# Nanobody design against a Rhizoctonia solani DRBM domain protein

The binder covers a surface of the Rhizoctonia solani DRBM domain-containing protein that takes in a helical face, the edge of a strand and neighbouring loops bearing acidic and polar side chains. The binder is a 124-residue nanobody, numbered sequentially along its chain rather than by an antibody scheme. All structures and changes in binding described here come from computation, not from experiments.

Target sequence: MPLSPIFTRVYTPERNSEYKDQLQIWCDRMKIGHIGFRTIKTEYRDDYGHVLFQAVPIFPHIIYIDRSGRGQYNNDALVELTDSSVVGWATSKRQAEETAAALLLTSRWYCPSTGL

Starting nanobody: QVQLQESGGGLVQAGESLRLSCAASGGTSFGYYMGWFRQAPGKEREFVASIDVFGEPSYAMDFVKGRFTISRDNSKNTLYLQMNSLKPEDTAVYYCAAAHIPLSRTRPEYYDYWGQGTQVTVSS

Predicted structure:
């Protein structure tokens, strides 16, 4: 099984870039399926009274990730990530998924750093 | 679970600078908001600055004019507060905090994870 490209730095996307699109690029480089989300409207509201949406990533089970950022993922064993540090929140479904993608791409555990 | 540890506090004279650091460990991410709060003796803990997952900072209104700068280094999983032109009224314990659900950027009761604090003392 070919190894994915080596990535050594935390991804820092440009402003106005679509984080979901960048996550899909990462998935293509890792040779895994594109990450989905379970996105719902919640009863939580922000400081301004806007209803918050929650996007939970649907992510392949991680077998390991080495120090070079290479990982092995079981694409046949998808799990909902209940780790609150990568659950996306925003005032719309689309933005909640963007937030979750941003959290995943900047995470050291799920999407180890890339040169993006 | 996320563990937060502040460093960089100390005694300085008015007009000097300090840089506070906050290292996160035990978890995978700070989450949506990473922030600094401070508490002077006999006062309520107050918001100083935060940075969100997108790198967007926000400051308490009286800091908007550039004495303090918040930043993060994702490769080190570390949050910074650069404090310039320090005044005796900046004397406080400074706390690092994180919120995984963005219910409020500025209210400490909506931050779930806290460091133990670092003392900053500014003499005249």
């Amino acid at each position: 099984m070919p190894l994915s490209p080596i990535f050594t730095r935390v991804y820092t996307p440009e402003r106005n870039s679509e984080y979901k699109d960048q996550l899909q690029i990462w998935c293509d480089r890792m040779k895994i399926g594109h990450i989905g989300f379970r996105t719902i409207k919640t009863e939580y509201r922000d400081d301004y009274g806007h209803v918050l949406f929650q996007a939970v990533p649907i992510f392949p089970h991680i077998i390991y990730i080495d120090r070079s950022g290479r990982g092995q993922y079981n694409n046949d064993a998808l799990v909902e990530l209940t780790d609150s540090s990568v659950v996306g929140w925003a005032t719309s479904k689309r933005q909640a998924e963007e937030t979750a993608a941003a959290l995943l791409l900047t995470s050291r555990w799920y999407c180890p750093s890339t040169g993006l | 679970q996320v563990q937060l540890q502040e460093s960089g506090g100390g005694l300085v004279q008015a007009g000097e600078s300090l840089r506070l650091s906050c290292a996160a460990s035990g978890g995978t991410s700070f989450g949506y908001y990473m922030g600094w709060f401070r508490q002077a003796p006999g006062k309520e803990r107050e918001f100083v600055a935060s940075i969100d997952v997108f790198g967007e900072p926000s400051y308490a209104m009286d800091f908007v004019k550039g004495r303090f700068t918040i930043s993060r280094d994702n490769s080190k999983n570390t949050l910074y507060l650069q404090m310039n032109s320090l005044k005796p009224e900046d004397t406080a314990v400074y706390y690092c905090a994180a919120a995984h659900i963005p219910l409020s950027r500025t209210r400490p009761e909506y931050y779930d994870y806290w460091g133990q604090g670092t003392q900053v003392t500014v003499s005249s």

In the starting model, CDR1 meets the target around Asp83, Ser85 and Trp109, while CDR2 rests on the helical face at Tyr19, Thr99, Ala102 and Leu103. CDR3 runs from the target's Ser84 across Trp89 to the loop holding Tyr44 and Asp47. Each candidate is made from the parent sequence, meaning the best design up to that point, and is compared with it. Replacements are always in the nanobody.

Candidate 1. Gly31 to Leu in CDR1 and Tyr113 to Phe in CDR3 are together expected to hurt binding. In the parent, Gly31 only grazes the target's Ser85 and Leu103, and Tyr113 its Ser84. Neither new residue holds a steady contact. The nanobody shifts, and although its Phe30 and Phe54 gain some packing, its Thr28 loses hydrogen bonds to the target's Asp83 and Ser85 and its contact with Trp109. A side chain in place of glycine may disturb the shape of CDR1. The parent is kept.

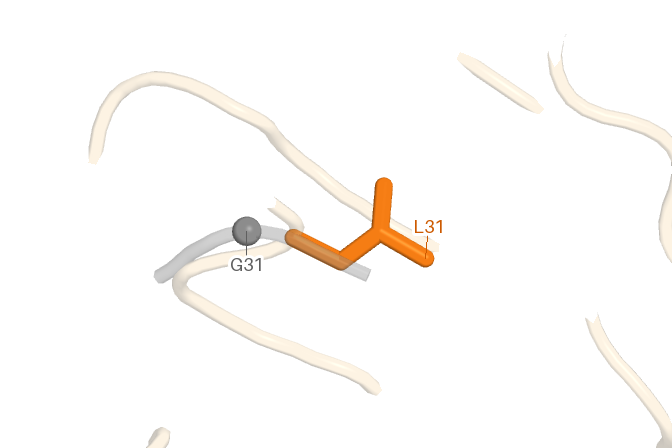
Gly31 to Leu, with the old binder overlaid on the new pose and no target residue near enough to draw; close-ups show old side chains in gray, new ones in orange and target residues in blue. In every panel, a dashed line is a polar contact in that particular model; the description keeps to bonds found in a majority of the models.

Candidate 2. With Phe54 to Tyr in CDR2 and Ile101 to Asn in CDR3, the modelled interface deteriorates sharply. Phe54 lies against the target's Tyr19, Thr99 and Ala102, and Ile101 against its Trp89. The candidate has no reliable placement, so its new contacts cannot be read. Both replacements bring polar groups into nonpolar contacts, where they may give up water without finding a partner. Neither is retained.

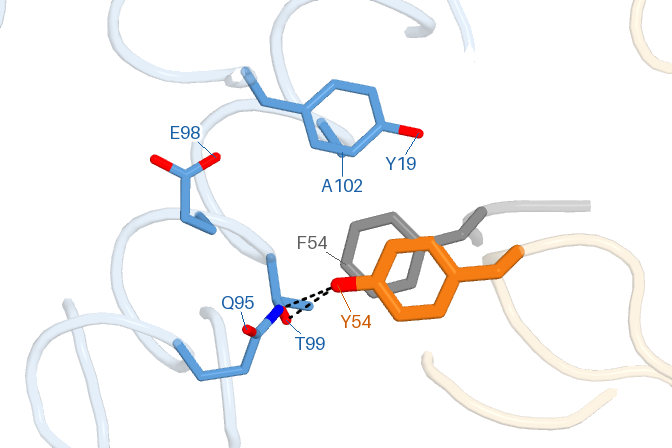
Phe54 to Tyr, shown with the target's Tyr19, Thr99 and Ala102.

Candidate 3. Ser29 to His in CDR1, paired with Arg107 to Tyr in CDR3, underperforms badly in silico. The small Ser29 sits against the target's Ser85, and Arg107 just reaches its Asp47. No dependable pose emerges. A histidine ring may be too large for the first site, and tyrosine removes a positive charge beside an acidic residue, but the two effects cannot be separated. The parent stands.

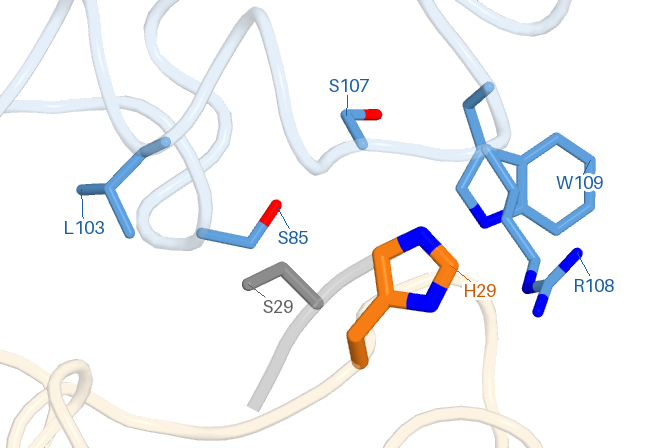
Ser29 to His, near the target's Ser85, Arg108 and Trp109.

Candidate 4. Pro102 to Met and Leu103 to Asp, both in CDR3, are predicted to destabilize the complex severely. Pro102 rests on the target's Trp89. The nanobody's Leu103 lies on the target's Tyr44 and forms a backbone-to-backbone hydrogen bond with Asp47. The new complex cannot be modelled with confidence. Methionine lacks the ring that restrains the backbone, and aspartate would bring negative charge toward the target's Asp46 and Asp47, so either could be responsible. Both are discarded.

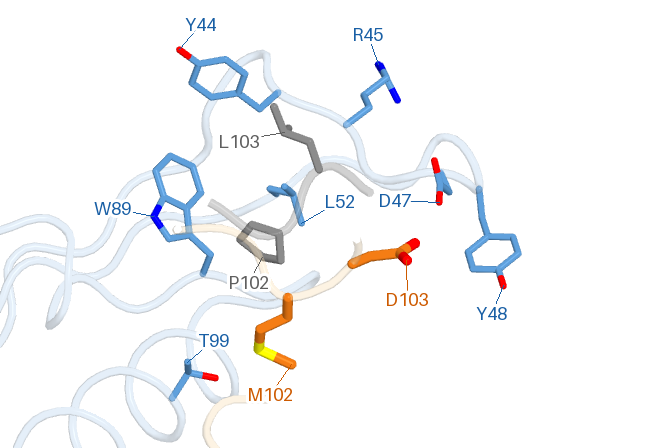
Pro102 to Met and Leu103 to Asp, overlaid on the parent's pose beside the target's Tyr44, Asp47, Leu52 and Trp89.

Candidate 5. Phe54 to Leu and Leu103 to Val leave predicted binding about where it was. Leu54 only brushes the target's Thr99 and Ala102 and no longer reaches Tyr19. Val103 keeps both the packing on the target's Tyr44 and the backbone bond to Asp47. As the pose shifts, the nanobody's Tyr32 gains packing and a hydrogen bond at the target's Trp89, and Ile101 reaches Tyr44, while Thr28 loses its hold on the target's Asp83, Trp109 and Tyr110. Gains and losses appear to cancel, and the parent is unchanged.

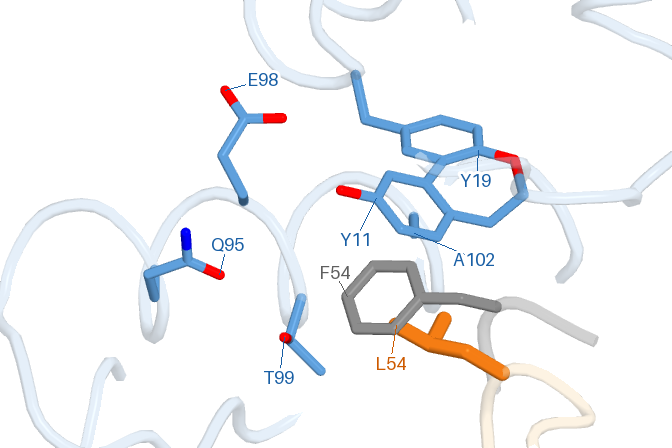
Phe54 to Leu, with the target's Tyr19, Thr99 and Ala102 alongside.

Candidate 6. Leu103 to Lys and Ser104 to Arg in CDR3 are expected to hurt a great deal. In the parent, these neighbours engage the target's Tyr44 and Asp47, with Ser104 hydrogen bonding to the aspartate. The candidate's position on the target is too uncertain to interpret. Positive charge looks like a natural match for this acidic loop, but long side chains also need room, which a site occupied by serine may lack. Neither replacement goes forward.

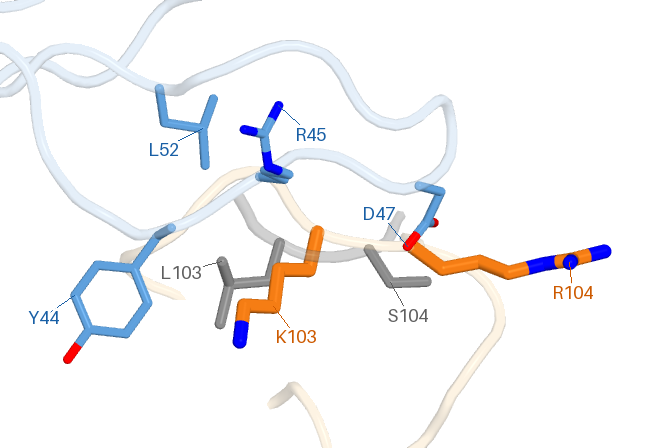
Leu103 to Lys and Ser104 to Arg, next to the target's Tyr44, Arg45, Asp47 and Leu52.

Candidate 7. The candidate carrying Val53 to Thr in CDR2 and Ser104 to Tyr in CDR3 underperforms by a wide margin in silico. Val53 makes nonpolar contact with the target's Ala102 and Leu103, and Ser104 bonds to its Asp47. No trustworthy pose is found. Threonine keeps valine's shape but puts a hydroxyl on a hydrophobic patch, while tyrosine again adds bulk at position 104. Either may contribute, and the parent remains.

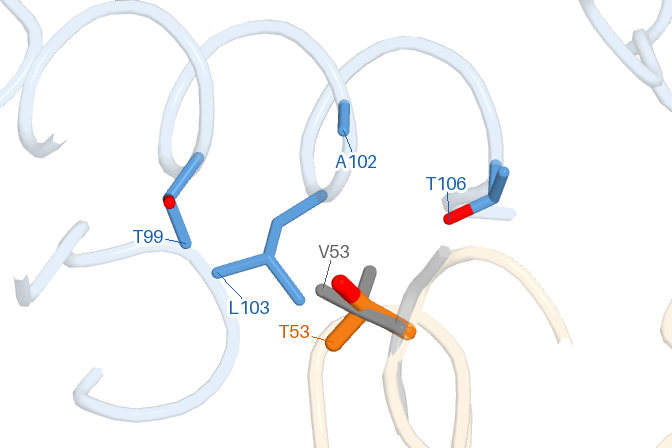
Val53 to Thr, overlaid on the parent's pose with the target's Thr99, Ala102, Leu103 and Thr106.

Candidate 8. Thr28 to Val in CDR1 and Pro102 to Trp in CDR3 are predicted to destabilize the complex strongly. Thr28 hydrogen bonds to the target's Asp83 and Ser85 and lies against its Trp109 and Tyr110, while Pro102 sits on Trp89. The model cannot place this candidate reliably. Valine has no hydroxyl for hydrogen bonding, and tryptophan would put a large ring system where a compact residue fits. The pair is dropped.

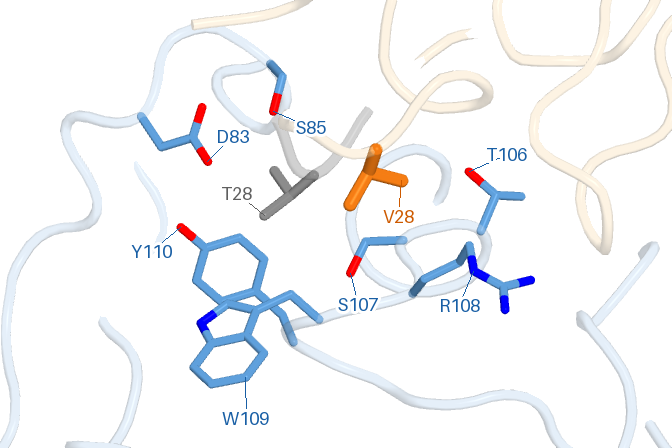
Thr28 to Val, overlaid on the parent's pose among the target's Asp83, Ser85, Trp109 and Tyr110.

Candidate 9. When Phe54 to Tyr is combined with Leu103 to Phe, the modelled interface deteriorates greatly. The parent's contacts here are Phe54 on the target's helical face and Leu103 on its Tyr44, and the candidate gives no credible pose to compare them with. Tyr54 also appears in candidate 2, which casts suspicion on its hydroxyl, although a rigid ring at position 103 could fit poorly too. The parent is kept.

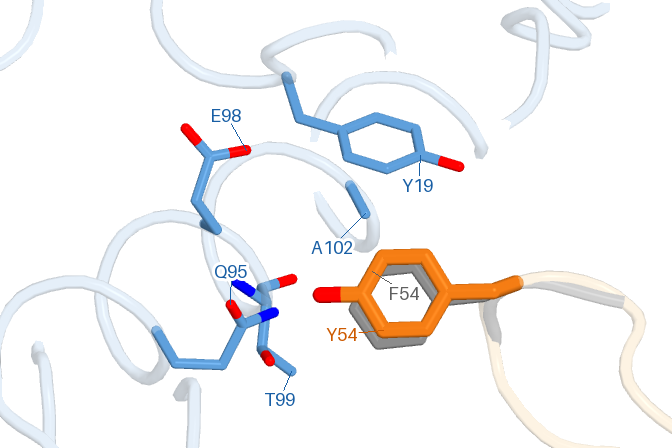
Phe54 to Tyr, overlaid on the parent's pose by the target's Tyr19, Thr99 and Ala102.

Candidate 10. Ile101 to Lys and Leu103 to Arg in CDR3 are together expected to help binding. Lys101 keeps isoleucine's contact with the target's Trp89 and also reaches Tyr44, probably by laying its hydrocarbon stem along the rings. Arg103 gives up leucine's packing on Tyr44, but adds a hydrogen bond to the backbone of the target's Arg45 and preserves the backbone bond with Asp47. The two seem to share the work, one covering the aromatic surface and the other bonding to the loop. This becomes the parent sequence.

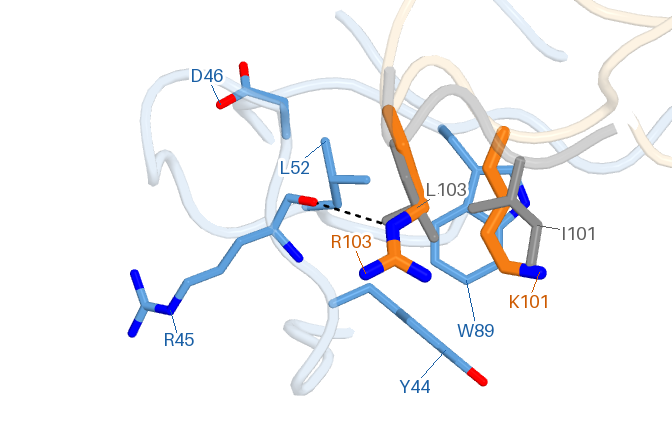
Ile101 to Lys and Leu103 to Arg, with the target's Tyr44, Arg45, Asp46 and Trp89.

Candidate 11. With Tyr32 to Leu and Met34 to Ala in CDR1, the modelled interface improves. Tyr32 lies on the target's Thr99, whereas Leu32 only skims its Thr99 and Leu103. Position 34 has no steady target contact before or after. Elsewhere, the nanobody's Val53 gains the target's Thr106, and Ser104 loses its hydrogen bond to Asp47. These contacts do not explain the gain, though smaller side chains may let the loops settle differently. Both replacements enter the parent sequence.

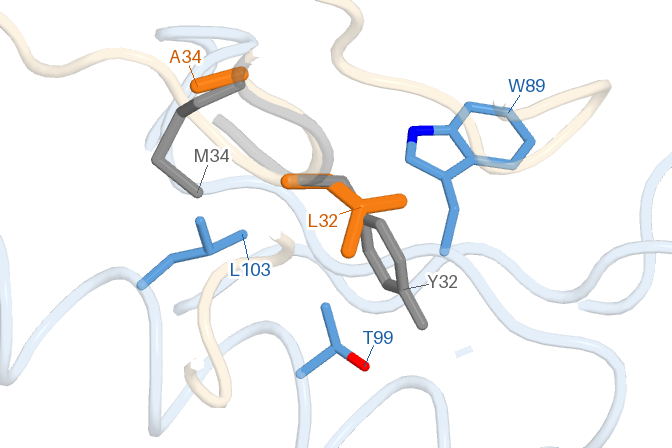
Tyr32 to Leu and Met34 to Ala, shown with the target's Trp89, Thr99 and Leu103.

Candidate 12. Pro102 to Val and Arg107 to Tyr in CDR3 are expected to hurt substantially. In the current parent, Pro102 packs against the target's Leu52 and Trp89, and Arg107 forms a salt bridge with its Asp47. Val102 keeps only a faint contact with Leu52, and Tyr107 scarcely reaches Asp47. The nanobody's Ser104 regains its bond to Asp47, while Val53 loses the target's Thr106. Giving up both the proline's packing and the charge pair is a likely cause. Neither replacement is kept.

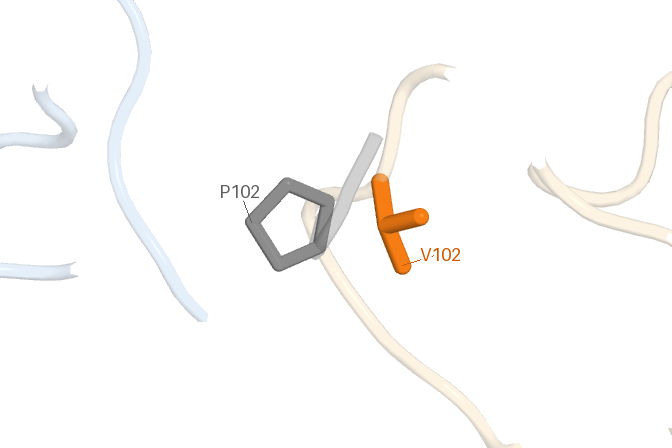
Pro102 to Val, with the old binder overlaid on the new pose and no target residue within drawing range.

Candidate 13. Val53 to Phe and Phe54 to Leu in CDR2 underperform in silico. Phe53 still covers the target's Ala102 and Leu103 but trades Thr106 for Thr99. Leu54 holds Tyr19 and loses Thr99 and Ala102. The nanobody's Leu32 gains the target's Trp89, while framework residue Asn74 loses Thr106. Because Leu54 is tolerated in candidate 5, the larger residue at 53, or the combination, may be what fits the helix less well. The parent stands.

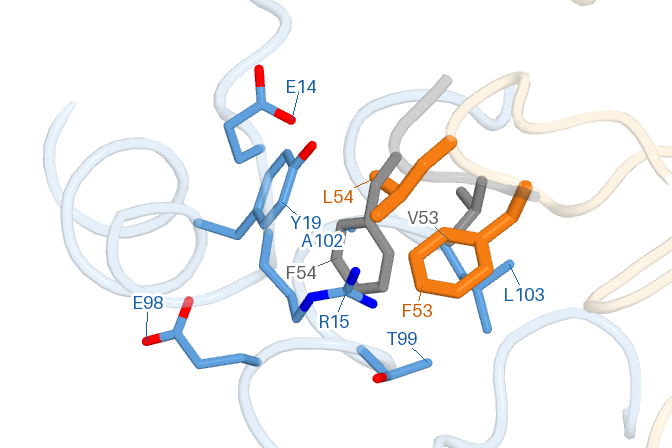
Val53 to Phe and Phe54 to Leu, against the target's Tyr19, Thr99, Ala102 and Leu103.

Candidate 14. Gly27 to Phe in CDR1 and Tyr110 to Asn in CDR3 are predicted to destabilize the complex. Phe27 packs on the target's Trp109, which glycine hardly reaches. Asn110 loses the light contact that the nanobody's Tyr110 makes with the target's Asp47, and the Arg107 salt bridge to that residue disappears, although Ser104 gains a backbone hydrogen bond to it. Tyr110 may help hold CDR3 in shape, and losing that support could outweigh the new packing. Both are discarded.

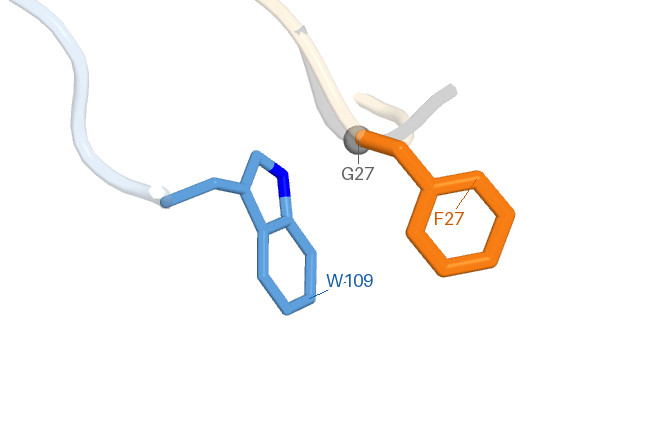
Gly27 to Phe, beside the target's Trp109.

Candidate 15. The candidate with Gly27 to Gln in CDR1 and His100 to Arg in CDR3 outperforms its parent in silico. Gln27 packs on the target's Trp109. Arg100 keeps histidine's hydrogen bond to the target's Ser84 and its packing on Ser84 and Ser85. The nanobody's Ser29 gains backbone and side-chain hydrogen bonds to Ser85, and Lys101 reaches the target's Leu52. The benefit may come from a closer fit across these loops, since Trp109 packing is not enough in candidate 14. Both replacements join the parent sequence.

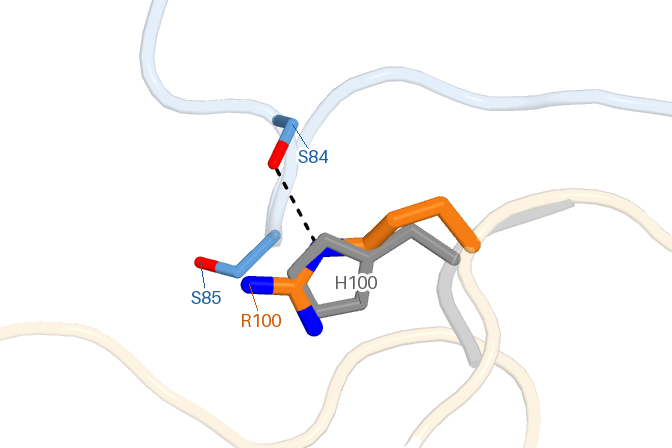
His100 to Arg, with the target's Ser84 and Ser85.

Candidate 16. After Arg100 to Lys and Tyr110 to Pro in CDR3, the modelled interface deteriorates drastically. The parent's Arg100 bonds to the target's Ser84 and lies against Ser85, while its Tyr110 only grazes Asp47. The candidate cannot be positioned with any certainty. Lysine keeps the charge but lacks the flat hydrogen-bonding group that arginine and histidine both offer, and proline may distort the loop. The parent is retained.

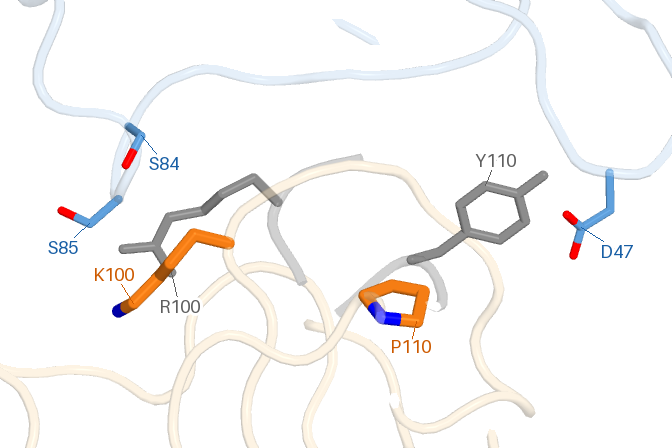
Arg100 to Lys and Tyr110 to Pro, with the target's Asp47, Ser84 and Ser85.

The best design overall is candidate 15, which carries Gly27 to Gln, Tyr32 to Leu, Met34 to Ala, His100 to Arg, Ile101 to Lys and Leu103 to Arg. It far outperforms the starting nanobody in silico, and its interface is modelled with confidence.

Final nanobody: QVQLQESGGGLVQAGESLRLSCAASGQTSFGLYAGWFRQAPGKEREFVASIDVFGEPSYAMDFVKGRFTISRDNSKNTLYLQMNSLKPEDTAVYYCAAARKPRSRTRPEYYDYWGQGTQVTVSS

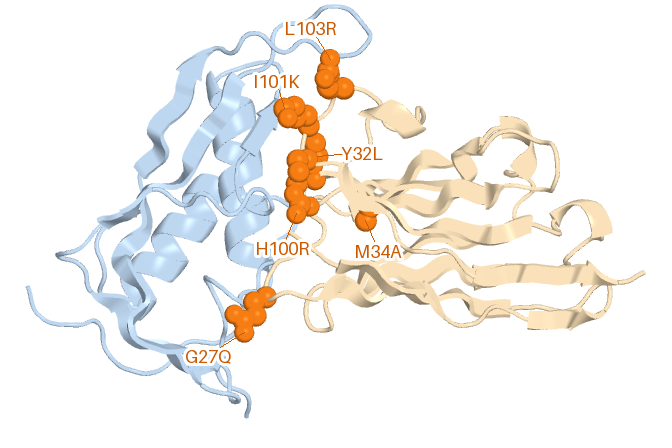
The whole final complex, with the target in pale blue, the nanobody in pale orange and side chains that differ from the start as orange spheres.

Replacements come in pairs throughout, so preferences at single positions are inferences. In CDR3, the predictions favor Lys101 and the compact Pro102 over the target's Tyr44, Leu52 and Trp89, with Arg103 bonding to the backbone of its Arg45 and Asp47, and Arg107 pairing with the Asp47 charge. At the target's polar loop they favor hydrogen-bonding side chains: the nanobody's Thr28 at Asp83 and Ser85, Ser29 at Ser85, and Arg100 at Ser84, with Gln27 resting on Trp109 nearby. On the helical face they favor nonpolar residues, a small Val53 beside an aromatic Phe54.

The predictions disfavor candidates that add hydroxyls at nanobody positions 53 or 54, enlarge Ser29 or Ser104, or replace Pro102, Arg107 or Tyr110. Aspartate and phenylalanine at 103 also appear only in poorly performing candidates. Positive charge near the acidic loop is not sufficient, as Lys103 with Arg104 shows, and the models favor it where the side chain also packs well or finds a specific partner.